The surface that this nanobody covers on cobalt-precorrin-6A reductase, an enzyme of vitamin B12 biosynthesis, is made mostly of loops, with contributions from strands and helices. Charged and polar residues mingle there with prolines and aliphatic side chains. Every structure described here, and every gain, loss or lack of change in binding, is a computational estimate rather than a measurement.

The target's sequence is: MHVLILGGTTEARVLAGLLHPRTRVTSSLAGRVATPRLPAGEVRIGGFGGAEGLAEWVREHAVDAVIDATHPFAERISFNAARAAATAHVPLLALRRPGWVPGDGDDWRDVGSLEEAAAALDGLGERVFLTTGRMGLAAFAGRPERFLVRSVDAPEAPMPAHTEVLLDRGPFTLDGERDLLARHRIDVLVTKDSGGAATAPKLTAAREAGIPVVVVRRPPVPEGVPTATTPDRAAEWAAERAAERARQP

The starting binder's sequence is: QVQLQESGGGLVQAGGSLRLSCAASGTVSGIDAMGWYRQAPGKERELVASIDIGGSTNYADSVKGRFTISRDNAKNTVYLQMNSLKPEDTAVYYCAVARTVSEDGDTYIAYWGQGTQVTVSS

Folding the sequences together gives this model.
């Protein structure tokens, strides 16, 4: 059985390790990956040429199942995977870590885009902590507030007039986030709903400080595509597909 | 932009040894994992060995006990010591690095060397 993992996440790397070597695994990495470690098994690099190219690759390499383990915000590749799997007549699963869930004391404002996030700042705060990545700052460029932008690489222009950049790859701790919010007198946090444990401490610190959080919603998983929230469940799904194939002539 | 310079490939008899090295230059801040993949004719690239900035290693089962990965963080260089080489180790060996590019730790850029040929004759 041959499984294609659309990868680049920690979940994808873990899944490759659970399947390899008993199951033949190819991980697709499209120039940007979301895991700090390189996956076990086979790797292919580069785009597929859209849904048609992906379907062709699946047929040519005798792929038996596809697991879309891309970042939750990778909407285009997930859409292409759904179309390709349908065209190539192979099963598809979306592996998505759970989104963050608000708890008691959280003051969250859910929005559908970065542009909506920028508009949501009206009357909400004066000192904004942006944790939405290096891309998309243009949505905030016209805003008068004071921005602290945390990213691994320097963000691209255009940027807000009052921007301070903090280059930091983590790890992020609760104490570190408490200190950062206090030192910069942050009164609004803006984040995408990545659901990752590595960056969850910022949400806890904001709750403790009574700071409102603007949360950008994930795009939905494509219609009709089943979802698993853990690598273990995705590996079980793959084993179920292997058992189904073994019963068919 | 990260540039990778590989060296140390070549032709060797079975049972011999080679040492590969790969030096990273350019935008080297945020390099986290470094490693080696290999590609035999007609196959996809497969992981041989990787090492993270803290020194934790991962090896393909086919090379455990024979290959050793190490890194020099001051020089941004990764090494692969290959001992007890077998004809099935014949492949193009690619240096790979993963560099963190997002605050949430979710996004990395993978950079690849041009590859170096390793040929093990019987």
């Amino acid at each position: 059985m041959h499984v294609l993992i659309l990868g680049g996440t920690t979940e994808a790397r873990v899944l490759a390790g659970l399947l390899h070597p008993r199951t033949r695994v190819t991980s697709s990495l499209a120039g940007r990956v979301a895991t700090p470690r390189l996956p076990a098994g086979e790797v292919r690099i580069g785009g597929f040429g859209g849904a048609e190219g992906l379907a062709e690759w699946v047929r040519e390499h005798a792929v038996d199942a596809v697991i879309d383990a891309t970042h939750p915000f990778a909407e285009r590749i997930s859409f292409n995977a759904a179309r390709a799997a349908a065209t190539a007549h192979v099963p598809l699963l979306a592996l998505r870590r759970p989104g963050w869930v608000p708890g008691d004391g959280d003051d969250w404002r859910d929005v559908g885009s970065l542009e909506e996030a920028a508009a949501a700042l009206d009357g909400l705060g004066e000192r904004v902590f942006l944790t939405t990545g290096r891309m998309g700052l243009a949505a905030f460029a016209g805003r008068p507030e004071r921005f602290l932008v945390r990213s691994v690489d320097a963000p691209e222009a255009p940027m807000p007039a009052h921007t301070e950049v903090l280059l930091d790859r983590g790890p992020f701790t609760l104490d570190g986030e408490r200190d950062l919010l206090a030192r910069h007198r942050i009164d609004v946090l803006v984040t995408k709903d990545s659901g990752g444990a590595a960056t969850a401490p910022k949400l806890t610190a904001a709750r403790e400080a009574g700071i409102p959080v603007v949360v950008v919603r994930r795009p939905p998983v494509p219609e009709g595509v089943p979802t698993a929230t853990t690598p273990d469940r995705a590996a079980e799904w793959a084993a179920e597909r292997a058992a189904e194939r073994a019963r068919q002539p | 932009q990260v540039q990778l310079q590989e060296s140390g490939g070549g032709l060797v008899q079975a049972g011999g040894s080679l040492r590969l090295s790969c030096a990273a230059s350019g935008t080297v801040s945020g390099i986290d994992a470094m490693g080696w993949y290999r590609q035999a004719p007609g196959k996809e690239r497969e992981l041989v060995a990787s090492i993270d900035i803290g020194g934790s290693t991962n090896y393909a089962d086919s090379v455990k006990g024979r290959f050793t990965i190490s890194r020099d963080n001051a020089k941004n260089t990764v090494y692969l010591q290959m001992n007890s080489l077998k004809p099935e180790d014949t492949a193009v060996y690619y240096c790979a690095v993963a560099r963190t590019v997002s605050e949430d730790g979710d996004t990395y850029i993978a950079y690849w060397g041009q590859g170096t040929q390793v040929t093990v004759s019987s």

The starting binder has no reliably predicted position on the target. It serves as the first running best, and each candidate is made by substitution in the running best of the moment.

As a variant of the running best, A33F/T107Y is predicted to be a weaker binder. The substitutions put aromatic rings in place of small side chains in CDR1 and CDR3. Neither parent nor candidate settles into a dependable pose, so no contacts explain the decline. The starting binder stays.

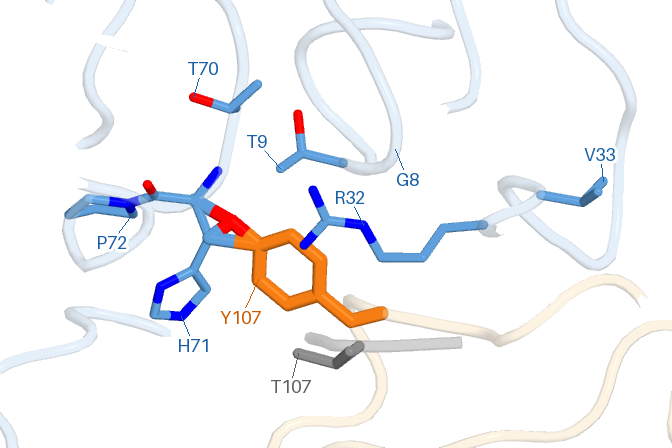
T107Y is shown near target T9, R32, V33 and H71, with the old side chain gray, the new one orange and the target's residues blue. The close-ups each come from a single predicted structure, whose polar contacts are dashed; the discussion ignores those that don't recur across predictions.

The Y108F variant roughly keeps its predicted affinity. This CDR3 substitution removes a hydroxyl and retains the ring, and the binder's placement remains uncertain. It is not carried forward.

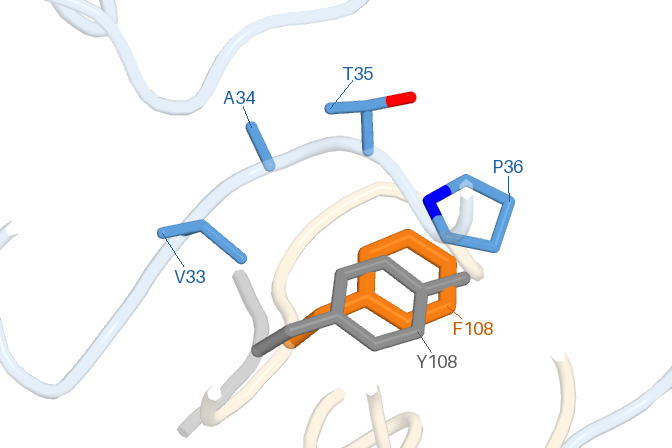
Y108F is shown beside target V33, A34, T35 and P36.

If the binder is edited by G105A/Y108G, it is expected to bind the target much more strongly. A defined pose emerges, in which the backbone of binder A105 hydrogen-bonds to target T35, and binder G108 forms a main-chain hydrogen bond with the main chain of target V33. Such pairing requires close approach, which removing the ring plausibly allows, although the two CDR3 substitutions arrive together and their shares cannot be separated here. This candidate becomes the running best.

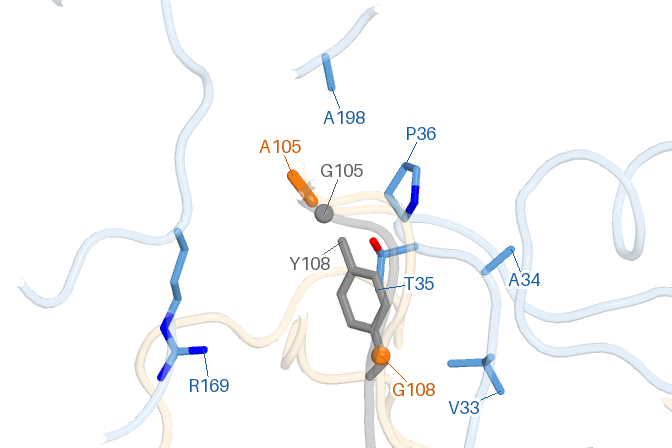
G105A/Y108G is shown with target V33 through P36, R169 and A198.

Judged against the running best, the S50F variant's modelled hold on the target is far looser. Binder S50, in CDR2, rests against target L38. Phenylalanine might seem a natural partner for leucine, but the defined pose disappears, suggesting that there is too little room for a ring. Serine is retained.

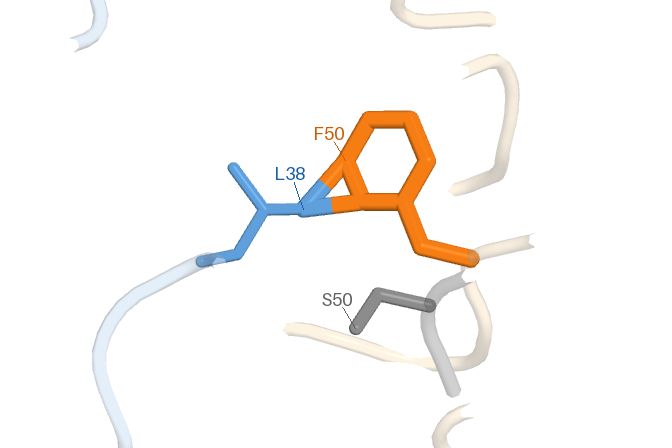
S50F is shown next to target L38.

The CDR3 candidate V101Q/S102N is a weaker binder in the prediction. Both positions only graze target V152, before and after. Elsewhere, binder D106 gains a backbone hydrogen bond to target T10 and binder T107 meets target T9, while binder E103 loses its salt bridge to target K202. The loop appears to shift at a net cost, and the pair is dropped.

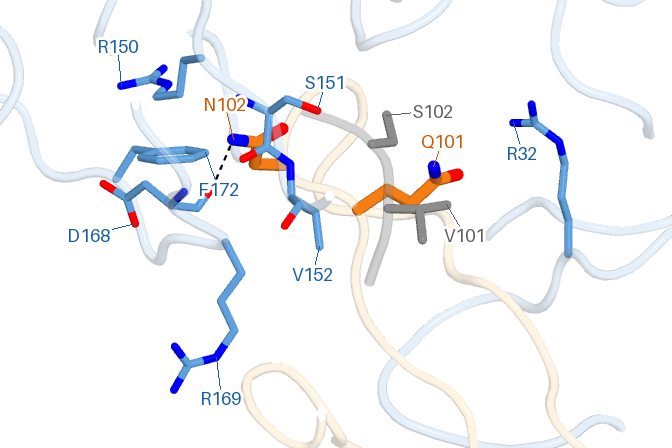
V101Q/S102N is shown near target R32, V152 and R169, with the old binder laid onto the new pose.

The G108L variant loses a great deal of predicted affinity. Where glycine pairs with the backbone of target V33, leucine leaves no dependable pose. This single substitution shows that binder position 108 matters in itself. Together with the uncertain placement of the tyrosine and phenylalanine versions, it suggests that bulk here obstructs the approach of the two backbones. Glycine stays.

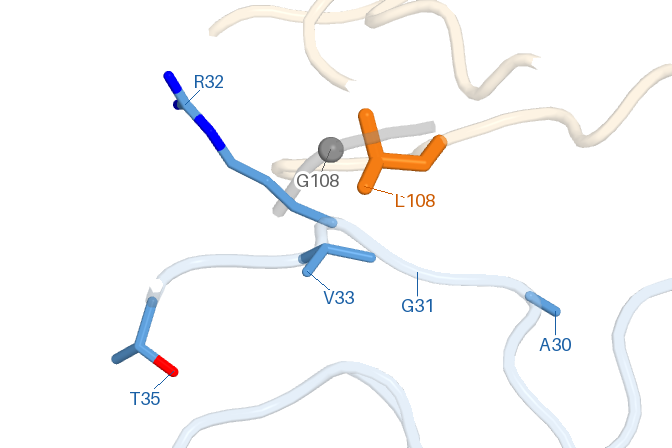
G108L is shown with target A30 through V33 and T35.

With S102Y/T107S in CDR3, the binder is expected to bind less strongly. Binder Y102 now lies against target R32, but position 107 exchanges its own packing on that arginine for glancing contacts with target G8, R32, V33 and T35. The new ring, even with an added hydrogen bond from the backbone of binder D106 to target T10, may not compensate for the threonine's fit. Neither substitution is kept.

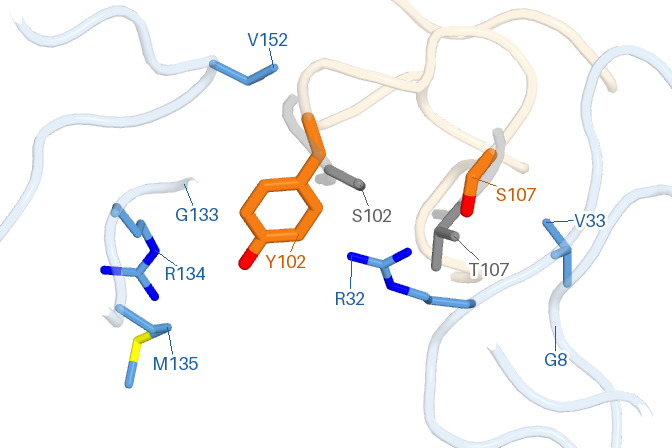
S102Y/T107S is shown among target G8, R32, V33, R134 and V152.

Compared with the running best, the E103Y variant has a firmer predicted hold. The CDR3 glutamate contacts target T131 and forms a salt bridge with target K202, whereas the tyrosine lies against target G170, P171 and F172. Glycine, proline and phenylalanine offer flat or nonpolar surfaces that suit an aromatic ring, which probably contributes to the gain.

The wider interface also adjusts. Binder D32 leaves target T35 for a salt bridge with target R169, and binder A98 and T100 meet target L38 and T35, respectively. Binder D104 loses its salt bridge to target R97, and the backbone of binder A105 bonds to target H71 instead of T35. E103Y joins the running best.

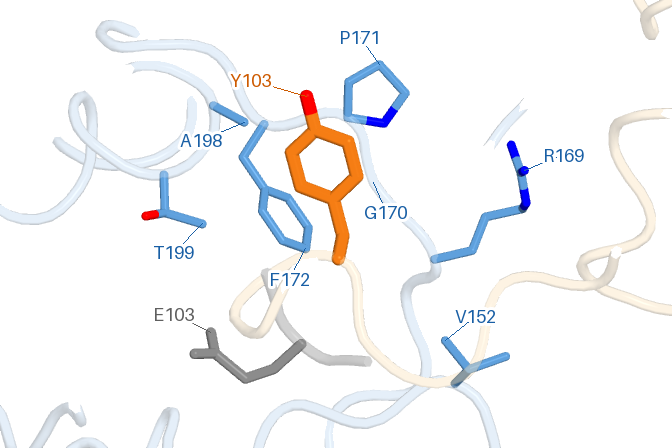
E103Y is shown with target R169, G170, P171, F172 and A198.

As a variant of this new running best, A105G/G108Y is computed to be a far weaker binder. It restores two starting residues at positions whose backbones hydrogen-bond to target H71 and V33, and the pose becomes uncertain again. Binder Y103 apparently cannot make up for the reversal, so A105 and G108 remain.

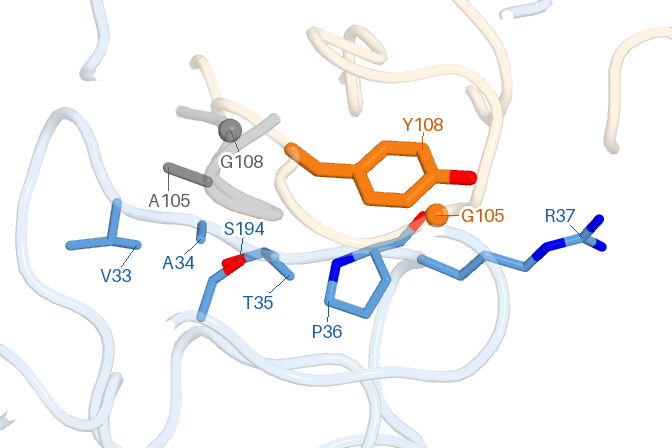
A105G/G108Y is shown beside target V33 through R37 and S194.

The A33I/D104Y variant suffers a large loss of predicted affinity. In the running best, binder A33 pairs its backbone with that of target P36 and touches target R37. Binder D104 contacts target T131 and forms salt bridges with target R150 and K202, despite the like charge of target E177 nearby. The candidate has no reliable pose. Crowding by the branched isoleucine, loss of the carboxylate or both could be responsible, and the pair is discarded.

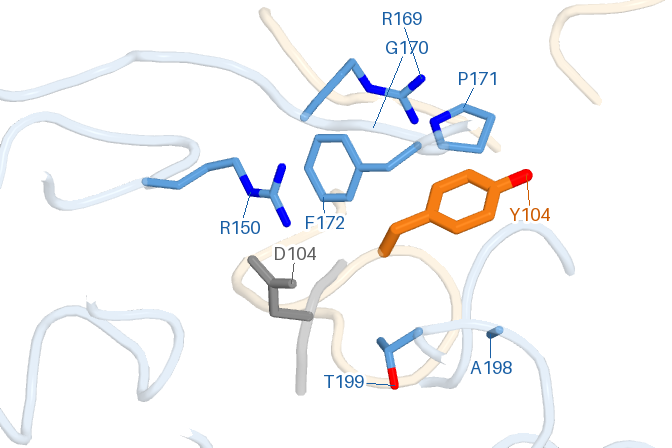
D104Y is shown near target R150, P171, F172 and T199, with the variant laid onto the earlier design's pose.

If the binder instead carries A33I/R99N, it is expected to bind much less strongly. Isoleucine again occupies a site of close backbone contact, while the short, neutral asparagine cannot reproduce the salt bridge from CDR3 R99 to target D153. No defined pose survives. Isoleucine is a common suspect in these two losses, but it is not tested alone. The running best is unchanged.

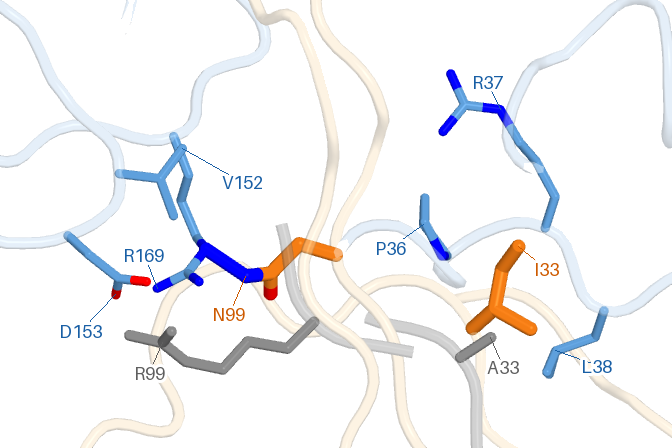
A33I/R99N is shown with target P36, R37, L38 and D153.

Set against the running best, the R99F/D104S variant's computed hold is far looser. The substitutions remove the CDR3 charges that pair with target D153, R150 and K202, and the binder can no longer be placed with certainty. Since binder A33 is untouched, the result suggests that at least one of these charged residues matters in its own right. Both are retained.

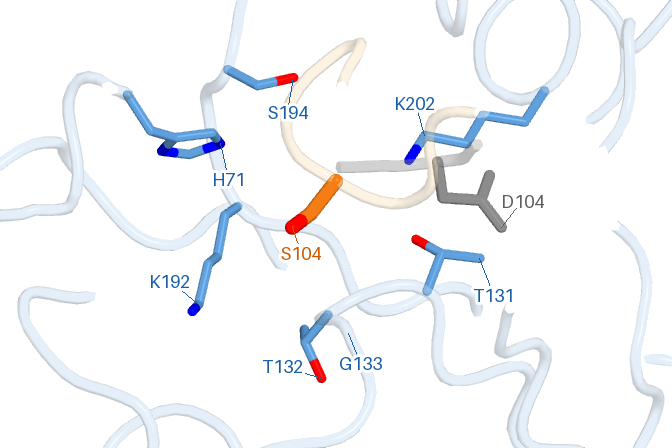
D104S is shown among target H71, T131, S194 and K202.

The candidate S29F/V101T is predicted to be a stronger binder than the running best. Binder S29, in CDR1, has no consistent partner, whereas F29 lies against target V152, L167, D168 and R169. Binder position 101 only brushes target V152 as either valine or threonine. Binder A98 gains contact with target P36, while binder D32, A33 and E44 lose, respectively, a salt bridge to target R169, packing on R37 and a hydrogen bond to H61. Burial of the new ring against aliphatic surface is a plausible source of the gain, though neither substitution is isolated. Both are carried forward.

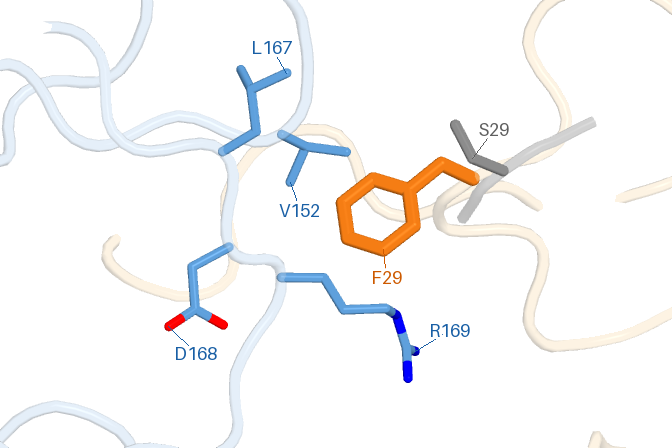
S29F is shown with target V152, L167, D168 and R169.

The G30A variant loses predicted affinity. This CDR1 glycine lightly touches target V152 and R169, and alanine keeps only the latter contact. Binder D32 and E44 recover their bonds to target R169 and H61, but binder A33 loses its packing on target L38 and binder D104 its salt bridge to target R150. The methyl group may act indirectly, by altering the loop's shape or the binder's seating. Glycine is kept.

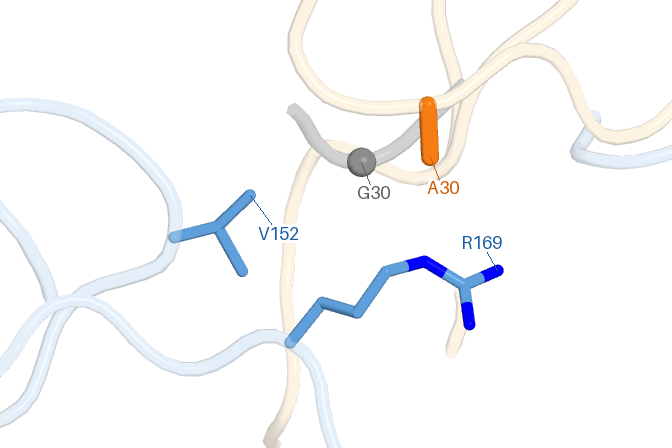
G30A is shown beside target V152 and R169.

The overall best design carries S29F/V101T/E103Y/G105A/Y108G. It has a well-defined modelled interface and is predicted to bind far more strongly than the starting binder.

Its sequence is: QVQLQESGGGLVQAGGSLRLSCAASGTVFGIDAMGWYRQAPGKERELVASIDIGGSTNYADSVKGRFTISRDNAKNTVYLQMNSLKPEDTAVYYCAVARTTSYDADTGIAYWGQGTQVTVSS

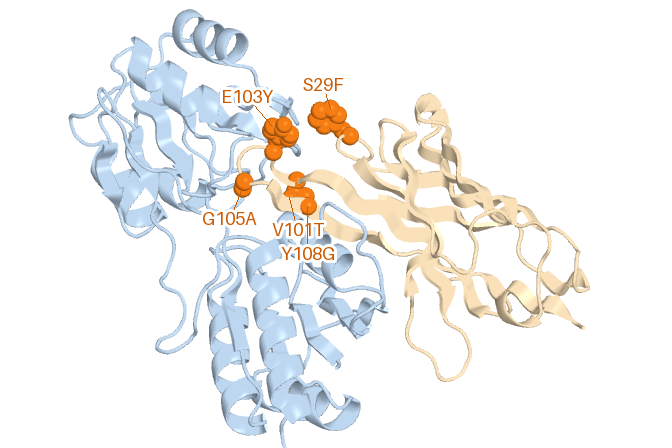
The whole final complex is shown with the target pale blue, the binder pale orange and the side chains that differ from the start as orange spheres.

The predictions favor small binder residues along the target's V33 to L38 stretch. Glycine at binder position 108, which pairs with the backbone of target A34 in the final design, and serine at 50, against target L38, have the clearest support. Binder A33 and A98 also lie on that leucine, and the backbone of A105 bonds to target H71. The binder's framework residues Y37, E44, R45, L47 and W112 extend the interface over target L38 to I45, although no substitution tests them.

Aromatic side chains are favored at binder position 103, over target G170 to F172, and probably at 29, against target V152 and L167. The predictions also favor keeping complementary charges: binder R99 opposite target D153, and binder D104 between target R150 and K202. Binder D106 adds untested salt bridges to target R37 and R97. The changes to avoid, on the same computed evidence, are bulk at binder positions 50 and 108, alanine in place of G30, joint removal of the charges at 99 and 104 and, less certainly, isoleucine at 33.